Side-chain replacements in an antibody Fv against a Pseudomonas DUF3509 protein

The starting design is an antibody Fv that sits against loops and neighbouring strands of its target, a DUF3509 domain-containing protein from Pseudomonas.

Starting design: VH: EVQLVESGGDLVKPGGSLKLSCAASGFTFSESWMSWVRQTPDKRLEWVATIDDLSVHIYYPDSVKGRFTISRDNAKNTLYLQMSSLKSEDSAMYYCARGFLSAAPYFEYWGQGTLVTVSA VL: DIVMTQSPSSLTVTAGEKVTMSCTSSQSVLRSYNGKIPLTWYQQKPGQPPKVLIYWASTRQSGVPDRFTGSGSGTDFTLTISSVQAEDLAVYYCQNVIGDIVTFGGGTKLELK

Target: MSLDPAADSTHLDYALDTMFGRNTTSVSCEFDVKRLDDGRPPWFTLHVRPPLPKDLHKAQLVVFNAEGRRISGIVRRAKRLADDSLQLDVEPD

Predicted complex (target, then binder):
């Protein structure tokens, strides 16, 4: 009688610039967050599982919950993975 | 060379319907935002509709909202405008215009236009 | 509702004269997130579609002569032609993008004596 755990599903906001200005989208999707440390200030890596919003791979900014707080950052790299998930490497503000 | 070729303009009666097409070549259509802009007989320019490359974001002014539908077929490199409930004030030269690839807010490329006349 | 008002509606000048025309927006034309002004000037010659002259209020499109200058901010914008040439016979339009709406001005027709 346990409910499904709140596994990796969480609130994700993302934005991209358009001819009409900054367009922000809010979605619920399943993703994991890890810190990425490659000799710079630590970035985050988001691994977003399908189904993906159609334009998420174009995101320039993201806002998500991690480490008990709301984090916003710049998407520096977006990579589609073999399992149809999306990896976003994020430089936090 | 970027080319935009509109077709489907015609004489129609008020309340009628018409579907315009724009054949695109010379650029990656599937990655481009596309628009319709019209020029009325008095030479006023009016933006009509914009659609992004994925058909996720679609925009209309109030004057055509609910009556016009912009769509695209990326496999055919073709942009469409379905017009219904046509009024005399919809009479214009309809241009296909290439949208802003880098979020720049202007129409860089225009077709030659197709003429729509709405008259009783 | 967003209104773009261009003035004058027409003007006649002698080649070599300085021409100034204005475009006034009913709302401020500023994108605060990047500080840019989505205000564009077009030139339309007879029998042709419009051609971009100036974008972001003051940036000249490639290939546009130096005599064309865009200026202004907020709600008031100006296109200046420092020394009008015969080939500048056209209608000039301003355009903004505010919210999810593209709005054109009514145009300024430039004629030469």
């Amino acid at each position: 009688m346990s409910l499904d755990p709140a596994a990796d599903s969480t609130h994700l906001d993302y934005a991209l610039d358009t001819m009409f200005g900054r367009n922000t989208t809010s979605v619920s999707c399943e993703f994991d967050v890890k810190r990425l440390d490659d000799g710079r200030p630590p970035w985050f890596t988001l691994h977003v599982r399908p189904p993906l919003p159609k334009d998420l791979h174009k995101a320039q900014l993201v806002v998500f919950n991690a480490e008990g707080r709301r984090i916003s950052g710049i998407v520096r790299r977006a990579k589609r993975l073999a399992d149809d998930s999306l990896q976003l490497d994020v430089e936090p503000d | 060379e970027v080319q935009l070729v509109e077709s489907g303009g015609d004489l129609v009666k008020p309340g009628g319907s018409l579907k315009l097409s724009c054949a695109a070549s010379g650029f990656t259509f599937s990655e481009s935002w596309m628009s319709w802009v019209r020029q009325t007989p008095d030479k006023r320019l009016e933006w009509v509709a914009t659609i992004d490359d994925l058909s996720v974001h679609i925009y209309y002014p109030d004057s055509v909202k609910g009556r016009f539908t912009i769509s695209r077929d990326n496999a055919k490199n073709t942009l469409y405008l379905q017009m219904s409930s046509l009024k005399s004030e919809d009479s214009a030269m309809y241009y296909c215009a290439r949208g802003f690839l880098s979020a720049a807010p202007y129409f860089e490329y225009w077709g030659q236009g197709t003429l729509v006349t709405v008259s009783a | 509702d967003i209104v773009m008002t261009q003035s004058p509606s027409s003007l006649t000048v002698t080649a070599g004269e300085k021409v100034t025309m204005s475009c006034t927006s009913s709302q401020s034309v500023l994108r605060s997130y990047n500080g840019k002004i989505p205000l564009t000037w077009y030139q339309q010659k007879p029998g042709q579609p419009p051609k971009v002259l100036i974008y972001w209020a003051s940036t000249r499109q490639s290939g546009v002569p130096d005599r064309f200058t865009g200026s202004g901010s907020g709600t008031d914008f100006t296109l200046t032609i420092s020394s009008v040439q015969a080939e500048d016979l056209a209608v000039y339009y301003c355009q903004n993008v505010i919210g999810d709406i593209v709005t054109f001005g009514g145009g300024t027709k430039l004629e030469l004596k």

Numbering is sequential along each chain. All structures and binding changes here come from a computational model assessing predicted interfaces, and none is measured.

The Fv gathers around the target loop from T18 to G21. Target F20 lies among VH W33, W47, T50 and Y59 and VL R31, V97 and V102, while target M19 meets VH W33, F100 and F107. To one side, VH D53 forms a salt bridge with target K58.

1. Are T to P at position 50 and D to A at position 53, both in VH, a gain, a loss or a wash? A large predicted loss. The variant cannot be placed reliably, so its contacts are unknown. Alanine cannot keep the salt bridge to target K58, and proline may distort the backbone beside target F20, but either could be responsible.

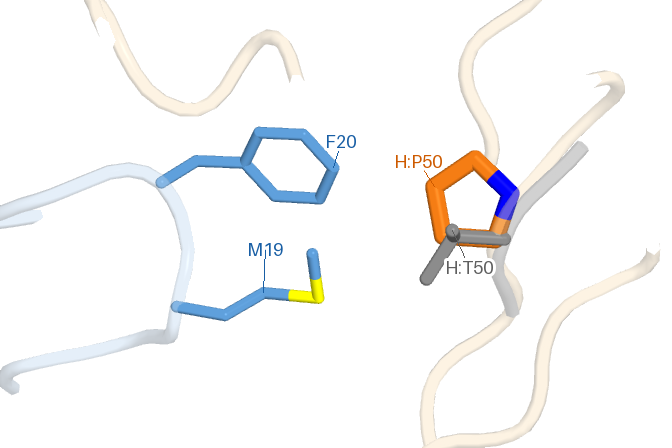
VH T to P at position 50, overlaid on the earlier pose, with the old side chain gray, the new one orange and target M19 and F20 blue. These views use one predicted model apiece and draw its polar contacts as dashes; the text counts only contacts that most of the models share.

2. Can T to I at VH position 50, with G to E at VL position 99, be regarded as beneficial? No, the pair is predicted to be detrimental. Isoleucine keeps target F20 and reaches M19, but VH W33 loses M19, possibly a poor exchange. VL E99, like the glycine, only grazes target F20, so it adds charge with no evident partner.

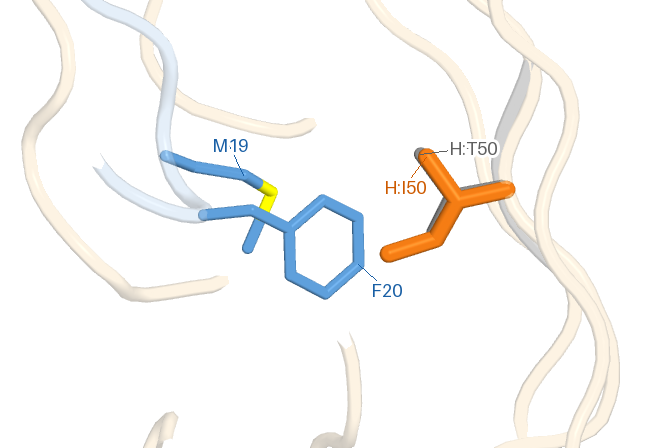
VH T to I at position 50, beside target M19 and F20.

3. Do H to E at VH position 57, F to L at VH position 100 and V to M at VL position 102 hurt binding? No, predicted binding is essentially unchanged. VH E57 lacks the hydrogen bond to target N23, VH L100 falls short of target M19, and VL R31 leaves target F20. The longer VL M102 reaches both target M19 and F20, which may compensate.

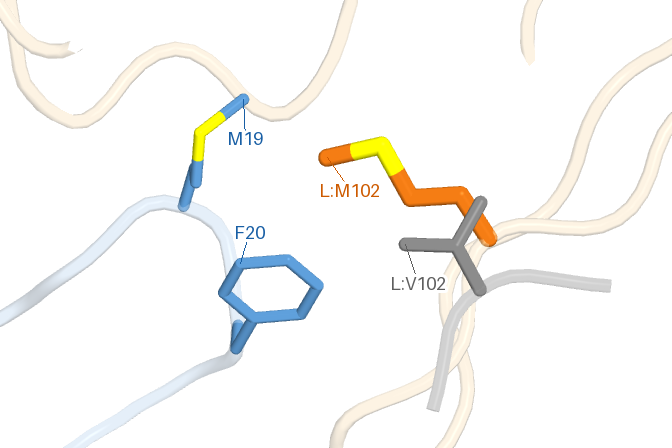
VL V to M at position 102, beside target M19 and F20.

4. A quick check on A to E at VH position 103 and D to N at VL position 100: gain, loss or wash? A predicted gain, and both are carried forward. The contacts do not explain it. VH E103 rests on target D17 and T18 as alanine does, while bringing a like charge near D17. VL position 100 loses its charge and still only brushes target F20.

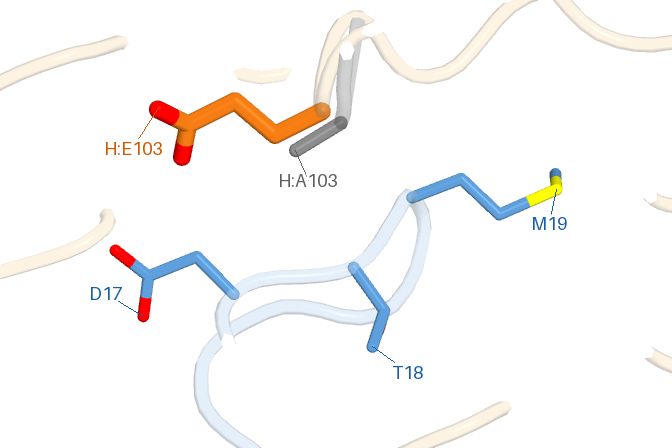
VH A to E at position 103, with target D17, T18 and M19.

5. Does engagement benefit from Y to I at position 33 and V to I at position 97, both in VL? No, it is predicted to be far weaker than in the best design so far. No dependable pose emerges. Isoleucine may be a poor substitute for the broad VL Y33 ring lying across target D17, G21 and R22, or the extra carbon at VL position 97 may crowd target F20.

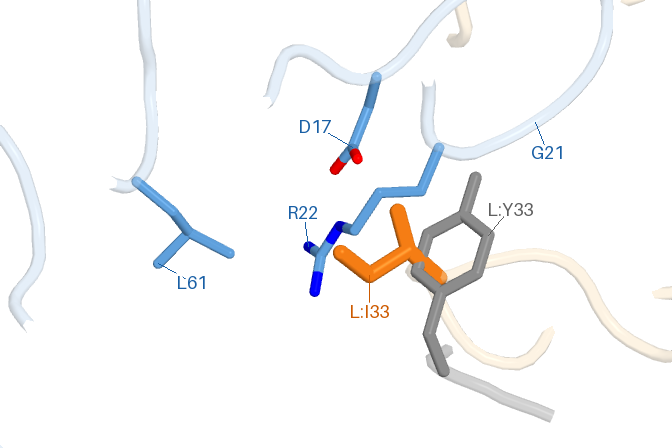
VL Y to I at position 33, overlaid on the earlier pose, with target D17, G21, R22 and L61.

6. Is binding hurt by D to G at VH position 53, E to M at VH position 103 and V to W at VL position 97? Yes, predicted binding falls sharply, and the pose is uncertain. Glycine gives up the salt bridge to target K58, methionine changes the side chain facing target D17 and T18, and tryptophan may be too bulky beside target F20. Their effects cannot be separated.

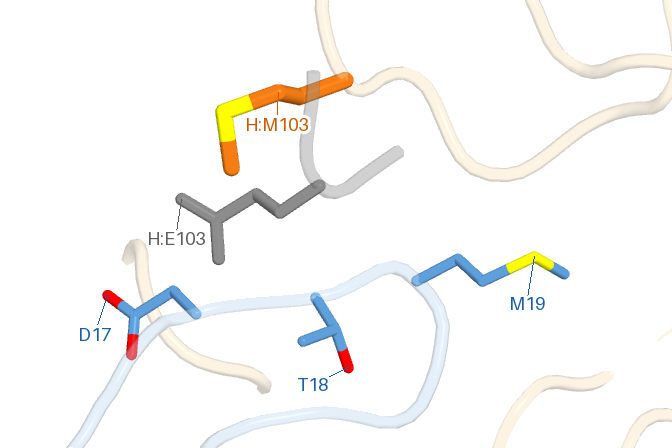
VH E to M at position 103, overlaid on the earlier pose, with target D17, T18 and M19.

7. Gain, loss or wash for L to Y at VH position 54 and V to F at VL position 102? A predicted loss. Tyrosine keeps target K54 and D55 and adds a hydrogen bond to target H57. Phenylalanine reaches target M19 as well as F20, and VH S102 gains a backbone hydrogen bond with M19. VL R31 leaves target F20, as it does in the neutral trial 3, so the contacts offer no clear cause.

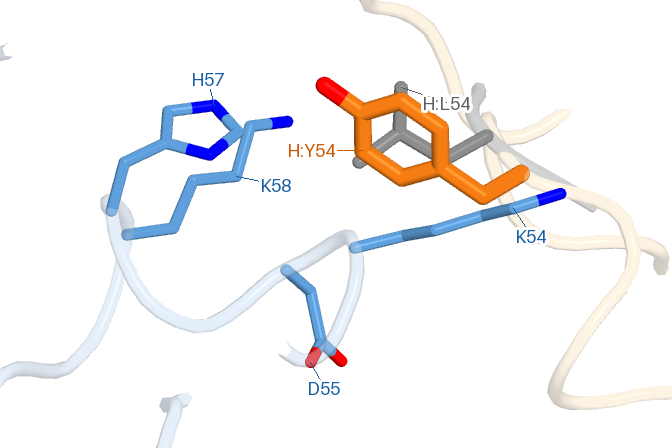
VH L to Y at position 54, with target K54, D55, H57 and K58.

8. Can D to G at VH position 53 and R to E at VL position 31 be called beneficial? No, they are predicted to be strongly detrimental, and no trustworthy pose results. In the best design so far, VL R31 hydrogen-bonds to the backbone of target T18 and M19. A glutamate side chain cannot donate such bonds, and glycine cannot pair with target K58, so polar anchors probably fail on both chains.

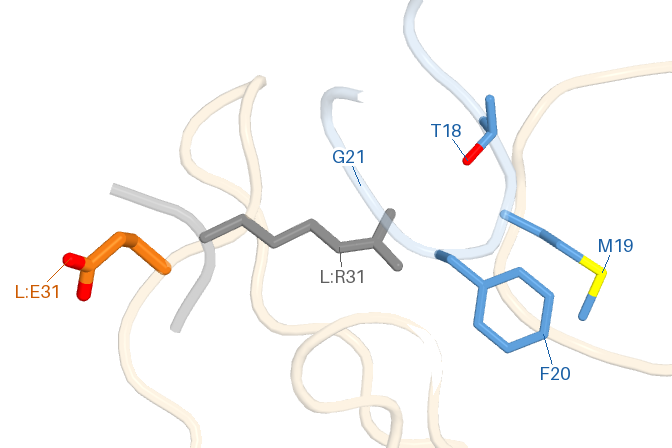
VL R to E at position 31, overlaid on the earlier pose, with target T18 through G21.

9. Do A to E at VH position 104 and I to P at VL position 101 hurt binding? Yes, modelled binding weakens. Proline moves closer to target F20, and VH position 104 still only skims target M19. VH S102 gains a backbone hydrogen bond to M19, but VH W33 loses that residue, as in trial 2. This hints that the tryptophan's contact with methionine matters.

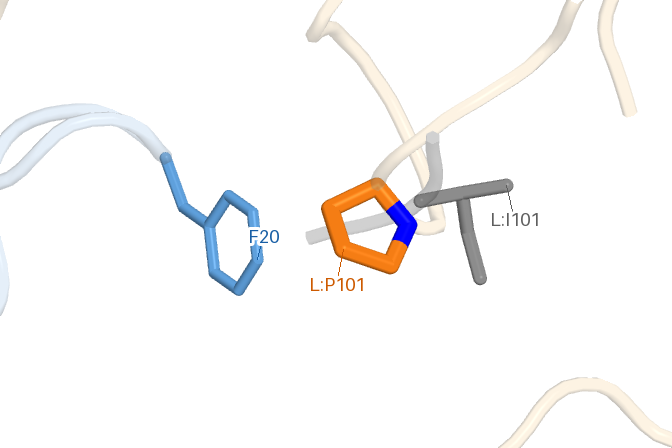
VL I to P at position 101, beside target F20.

10. Do T to Y at VH position 50, E to D at VH position 103 and N to S at VL position 100 amount to a gain, a loss or a wash? A predicted wash. Tyrosine covers target M19 and F20, and VH S102 bonds to the M19 backbone, but VH W33 loses target T18 and F20, and VH W47 also loses F20. The new ring seems to take over its neighbours' work. The other replacements leave their own contacts unchanged.

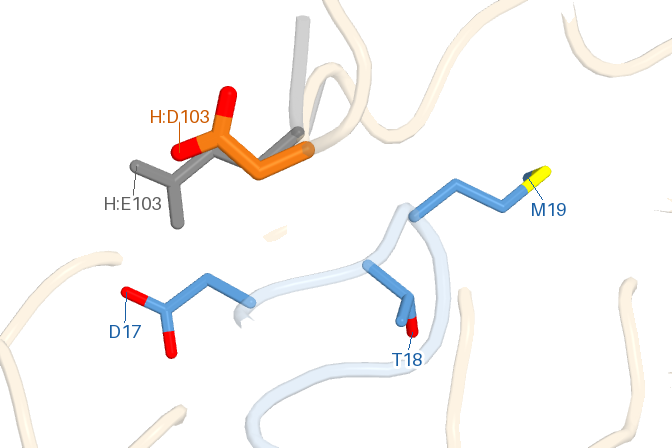
VH E to D at position 103, with target D17, T18 and M19.

11. Are D to N at position 53, Y to R at position 59 and F to L at position 107, all in VH, beneficial? No, they are computed to be detrimental. The salt bridge to target K58 becomes a hydrogen bond, and the smaller leucine scarcely reaches target M19. Either could weaken the interface. Arginine preserves tyrosine's contact with target F20.

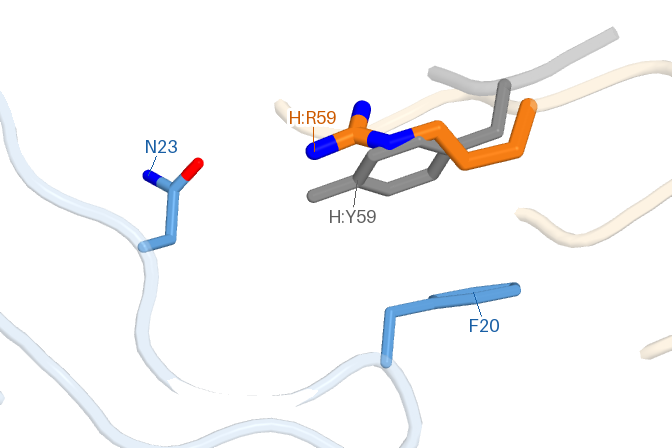
VH Y to R at position 59, with target F20 and N23.

12. Does Y to R at VH position 59, paired with N to R at VL position 100, hurt binding? No, predicted binding stays about the same. VH R59 keeps target F20 and hydrogen-bonds to target N23, against which VH H57 now rests. VL R100 settles onto target F20 while VL R31 leaves it, so part of the added contact looks like an exchange.

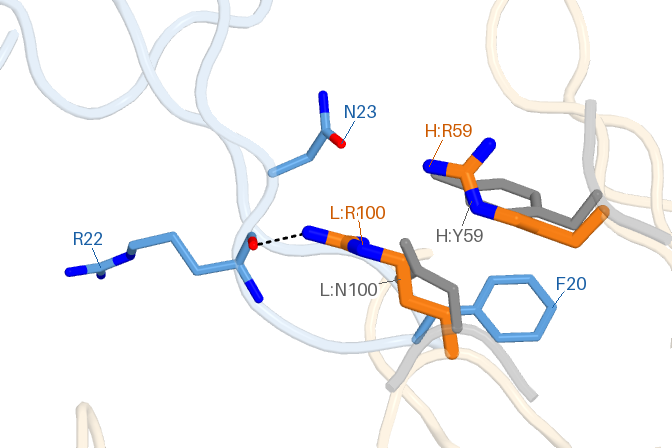
VH Y to R at position 59 and VL N to R at position 100, with target F20, R22 and N23.

13. A quick check on Y to R at position 59 and A to S at position 104, both in VH: gain, loss or wash? A predicted gain, and both join the best design so far. Arginine's long stem and polar tip suit contact with target F20 and a hydrogen bond to N23. VH position 104 remains marginal to target M19, VH E103 no longer holds its charge near target D17, and VL V102 loses F20. Since trial 12 has the same N23 bond without a gain, arginine cannot take sole credit.

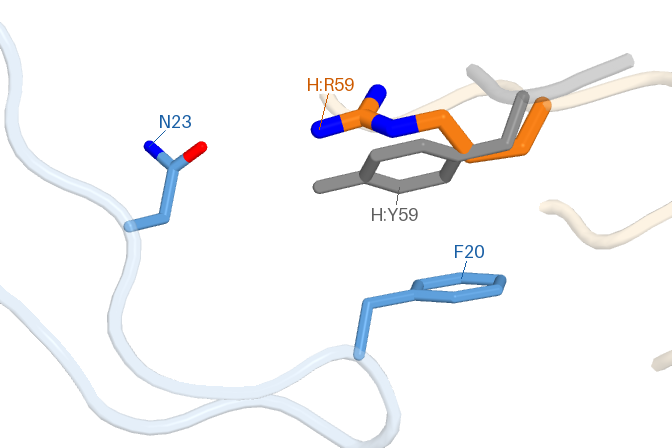
VH Y to R at position 59, beside target F20 and N23.

14. Can F to P at VH position 100, L to D at VH position 101 and I to L at VL position 101 be regarded as beneficial? Yes, predicted binding improves, and all are carried forward. Neither VH position touches the target steadily before or after, and the VL position only grazes target F20, so the effect is probably indirect, perhaps through loop shape. VL V102 regains F20. VH E103 gains a hydrogen bond to target Q60, though it leaves T18 and its charge again nears D17.

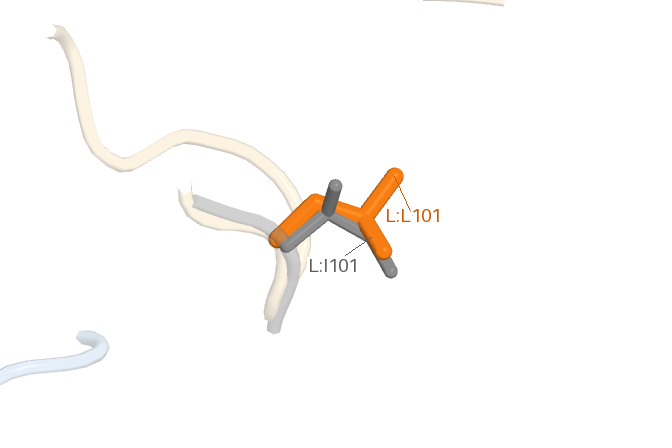
VL I to L at position 101, with no target residue close enough to draw.

15. Do F to T at VH position 107 and R to T at VL position 31 hurt binding? Yes, the predicted loss is large. The short threonines give up phenylalanine's contact with target M19, along with arginine's bond to the M19 backbone and its contacts with F20 and G21. The pose shifts, taking VH W33 off M19 and VH W47 and T50 off F20. New contacts from VH P100, VH P105 and VL Y33 apparently cannot compensate.

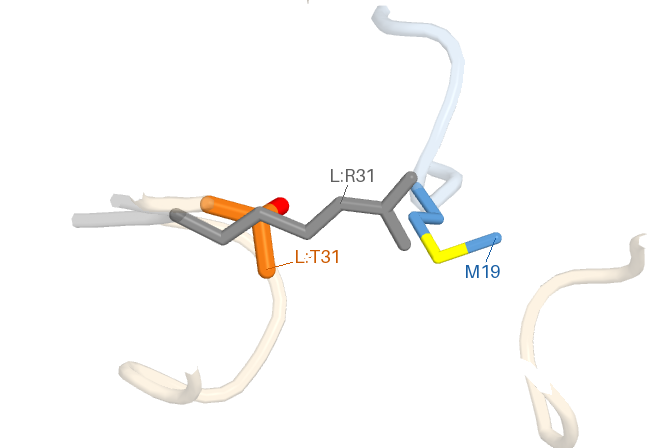
VL R to T at position 31, with the old binder overlaid on the new pose beside target M19.

16. Gain, loss or wash for T to S at position 50, L to F at position 54 and S to T at position 104, all in VH? A large predicted loss. Serine still meets target F20, threonine stays marginal to M19, and phenylalanine trades target D55 for K54 and H57. VH H57 gains a hydrogen bond to target N23. A ring at VH position 54 may fit poorly, but these contacts do not explain so steep a drop.

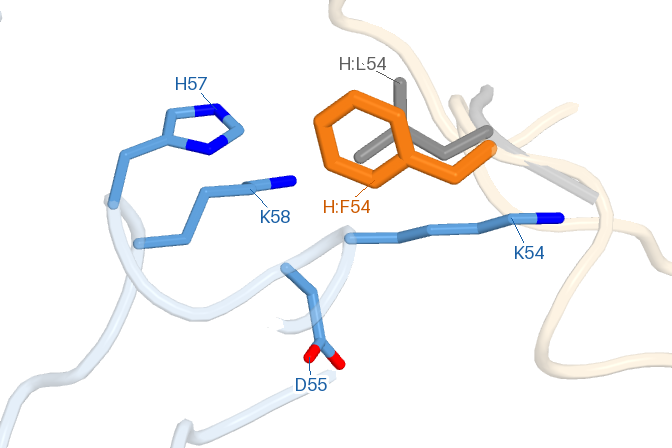
VH L to F at position 54, with target K54, D55, H57 and K58.

17. Does engagement benefit from W to V at position 33, L to F at position 54 and R to I at position 59, all in VH? No, it is predicted to suffer. Tryptophan spans target T18, M19 and F20, whereas valine hardly reaches M19. Isoleucine keeps target F20 but cannot hydrogen-bond to N23, and phenylalanine again leaves target D55 for K54 and H57. VH H57 switches to a hydrogen bond with target N23, seemingly too little to offset the rest.

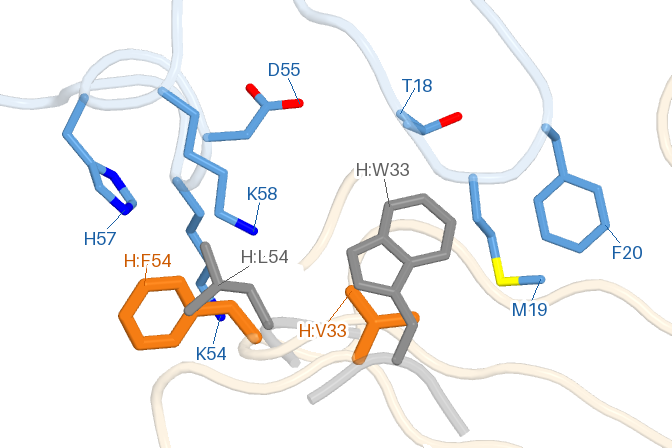
VH L to F at position 54 and W to V at position 33, with target T18 through F20, K54, D55, H57 and K58.

The best design overall comes from trial 14 and is predicted to bind far better than the start. It carries VH R59, P100, D101, E103 and S104, with VL N100 and L101.

Final design: VH: EVQLVESGGDLVKPGGSLKLSCAASGFTFSESWMSWVRQTPDKRLEWVATIDDLSVHIRYPDSVKGRFTISRDNAKNTLYLQMSSLKSEDSAMYYCARGPDSESPYFEYWGQGTLVTVSA VL: DIVMTQSPSSLTVTAGEKVTMSCTSSQSVLRSYNGKIPLTWYQQKPGQPPKVLIYWASTRQSGVPDRFTGSGSGTDFTLTISSVQAEDLAVYYCQNVIGNLVTFGGGTKLELK

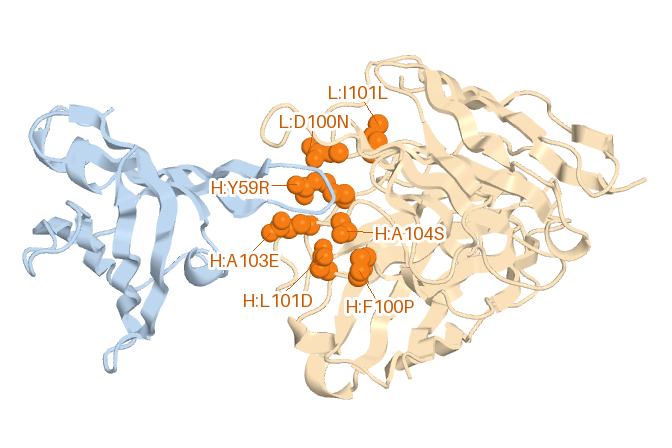
The final complex, with the target pale blue, the binder pale orange and side chains that differ from the start as orange spheres.

The predictions favor a binder that encloses target M19 and F20 in aromatic and compact side chains. VH W33 and F107 supply large rings for M19, while VH W33, W47 and T50 and VL V97 and V102 surround F20. VL Y33 lays another ring across target D17, G21 and R22.

Around that core they favor polar anchors: an acid at VH position 53 for target K58, and arginine at VL position 31 for the target's loop backbone. Arginine at VH position 59 and glutamate at VH position 103 belong to the favored combination, reaching target N23 and Q60 respectively.

The predictions disfavor combinations that remove the VH D53 charge, replace VL R31 or Y33, shrink VH W33 or F107, enlarge VL V97, or put a ring in place of VH L54. Added contact alone is a poor guide to predicted binding, and because every trial combines replacements, each single-position preference remains an inference.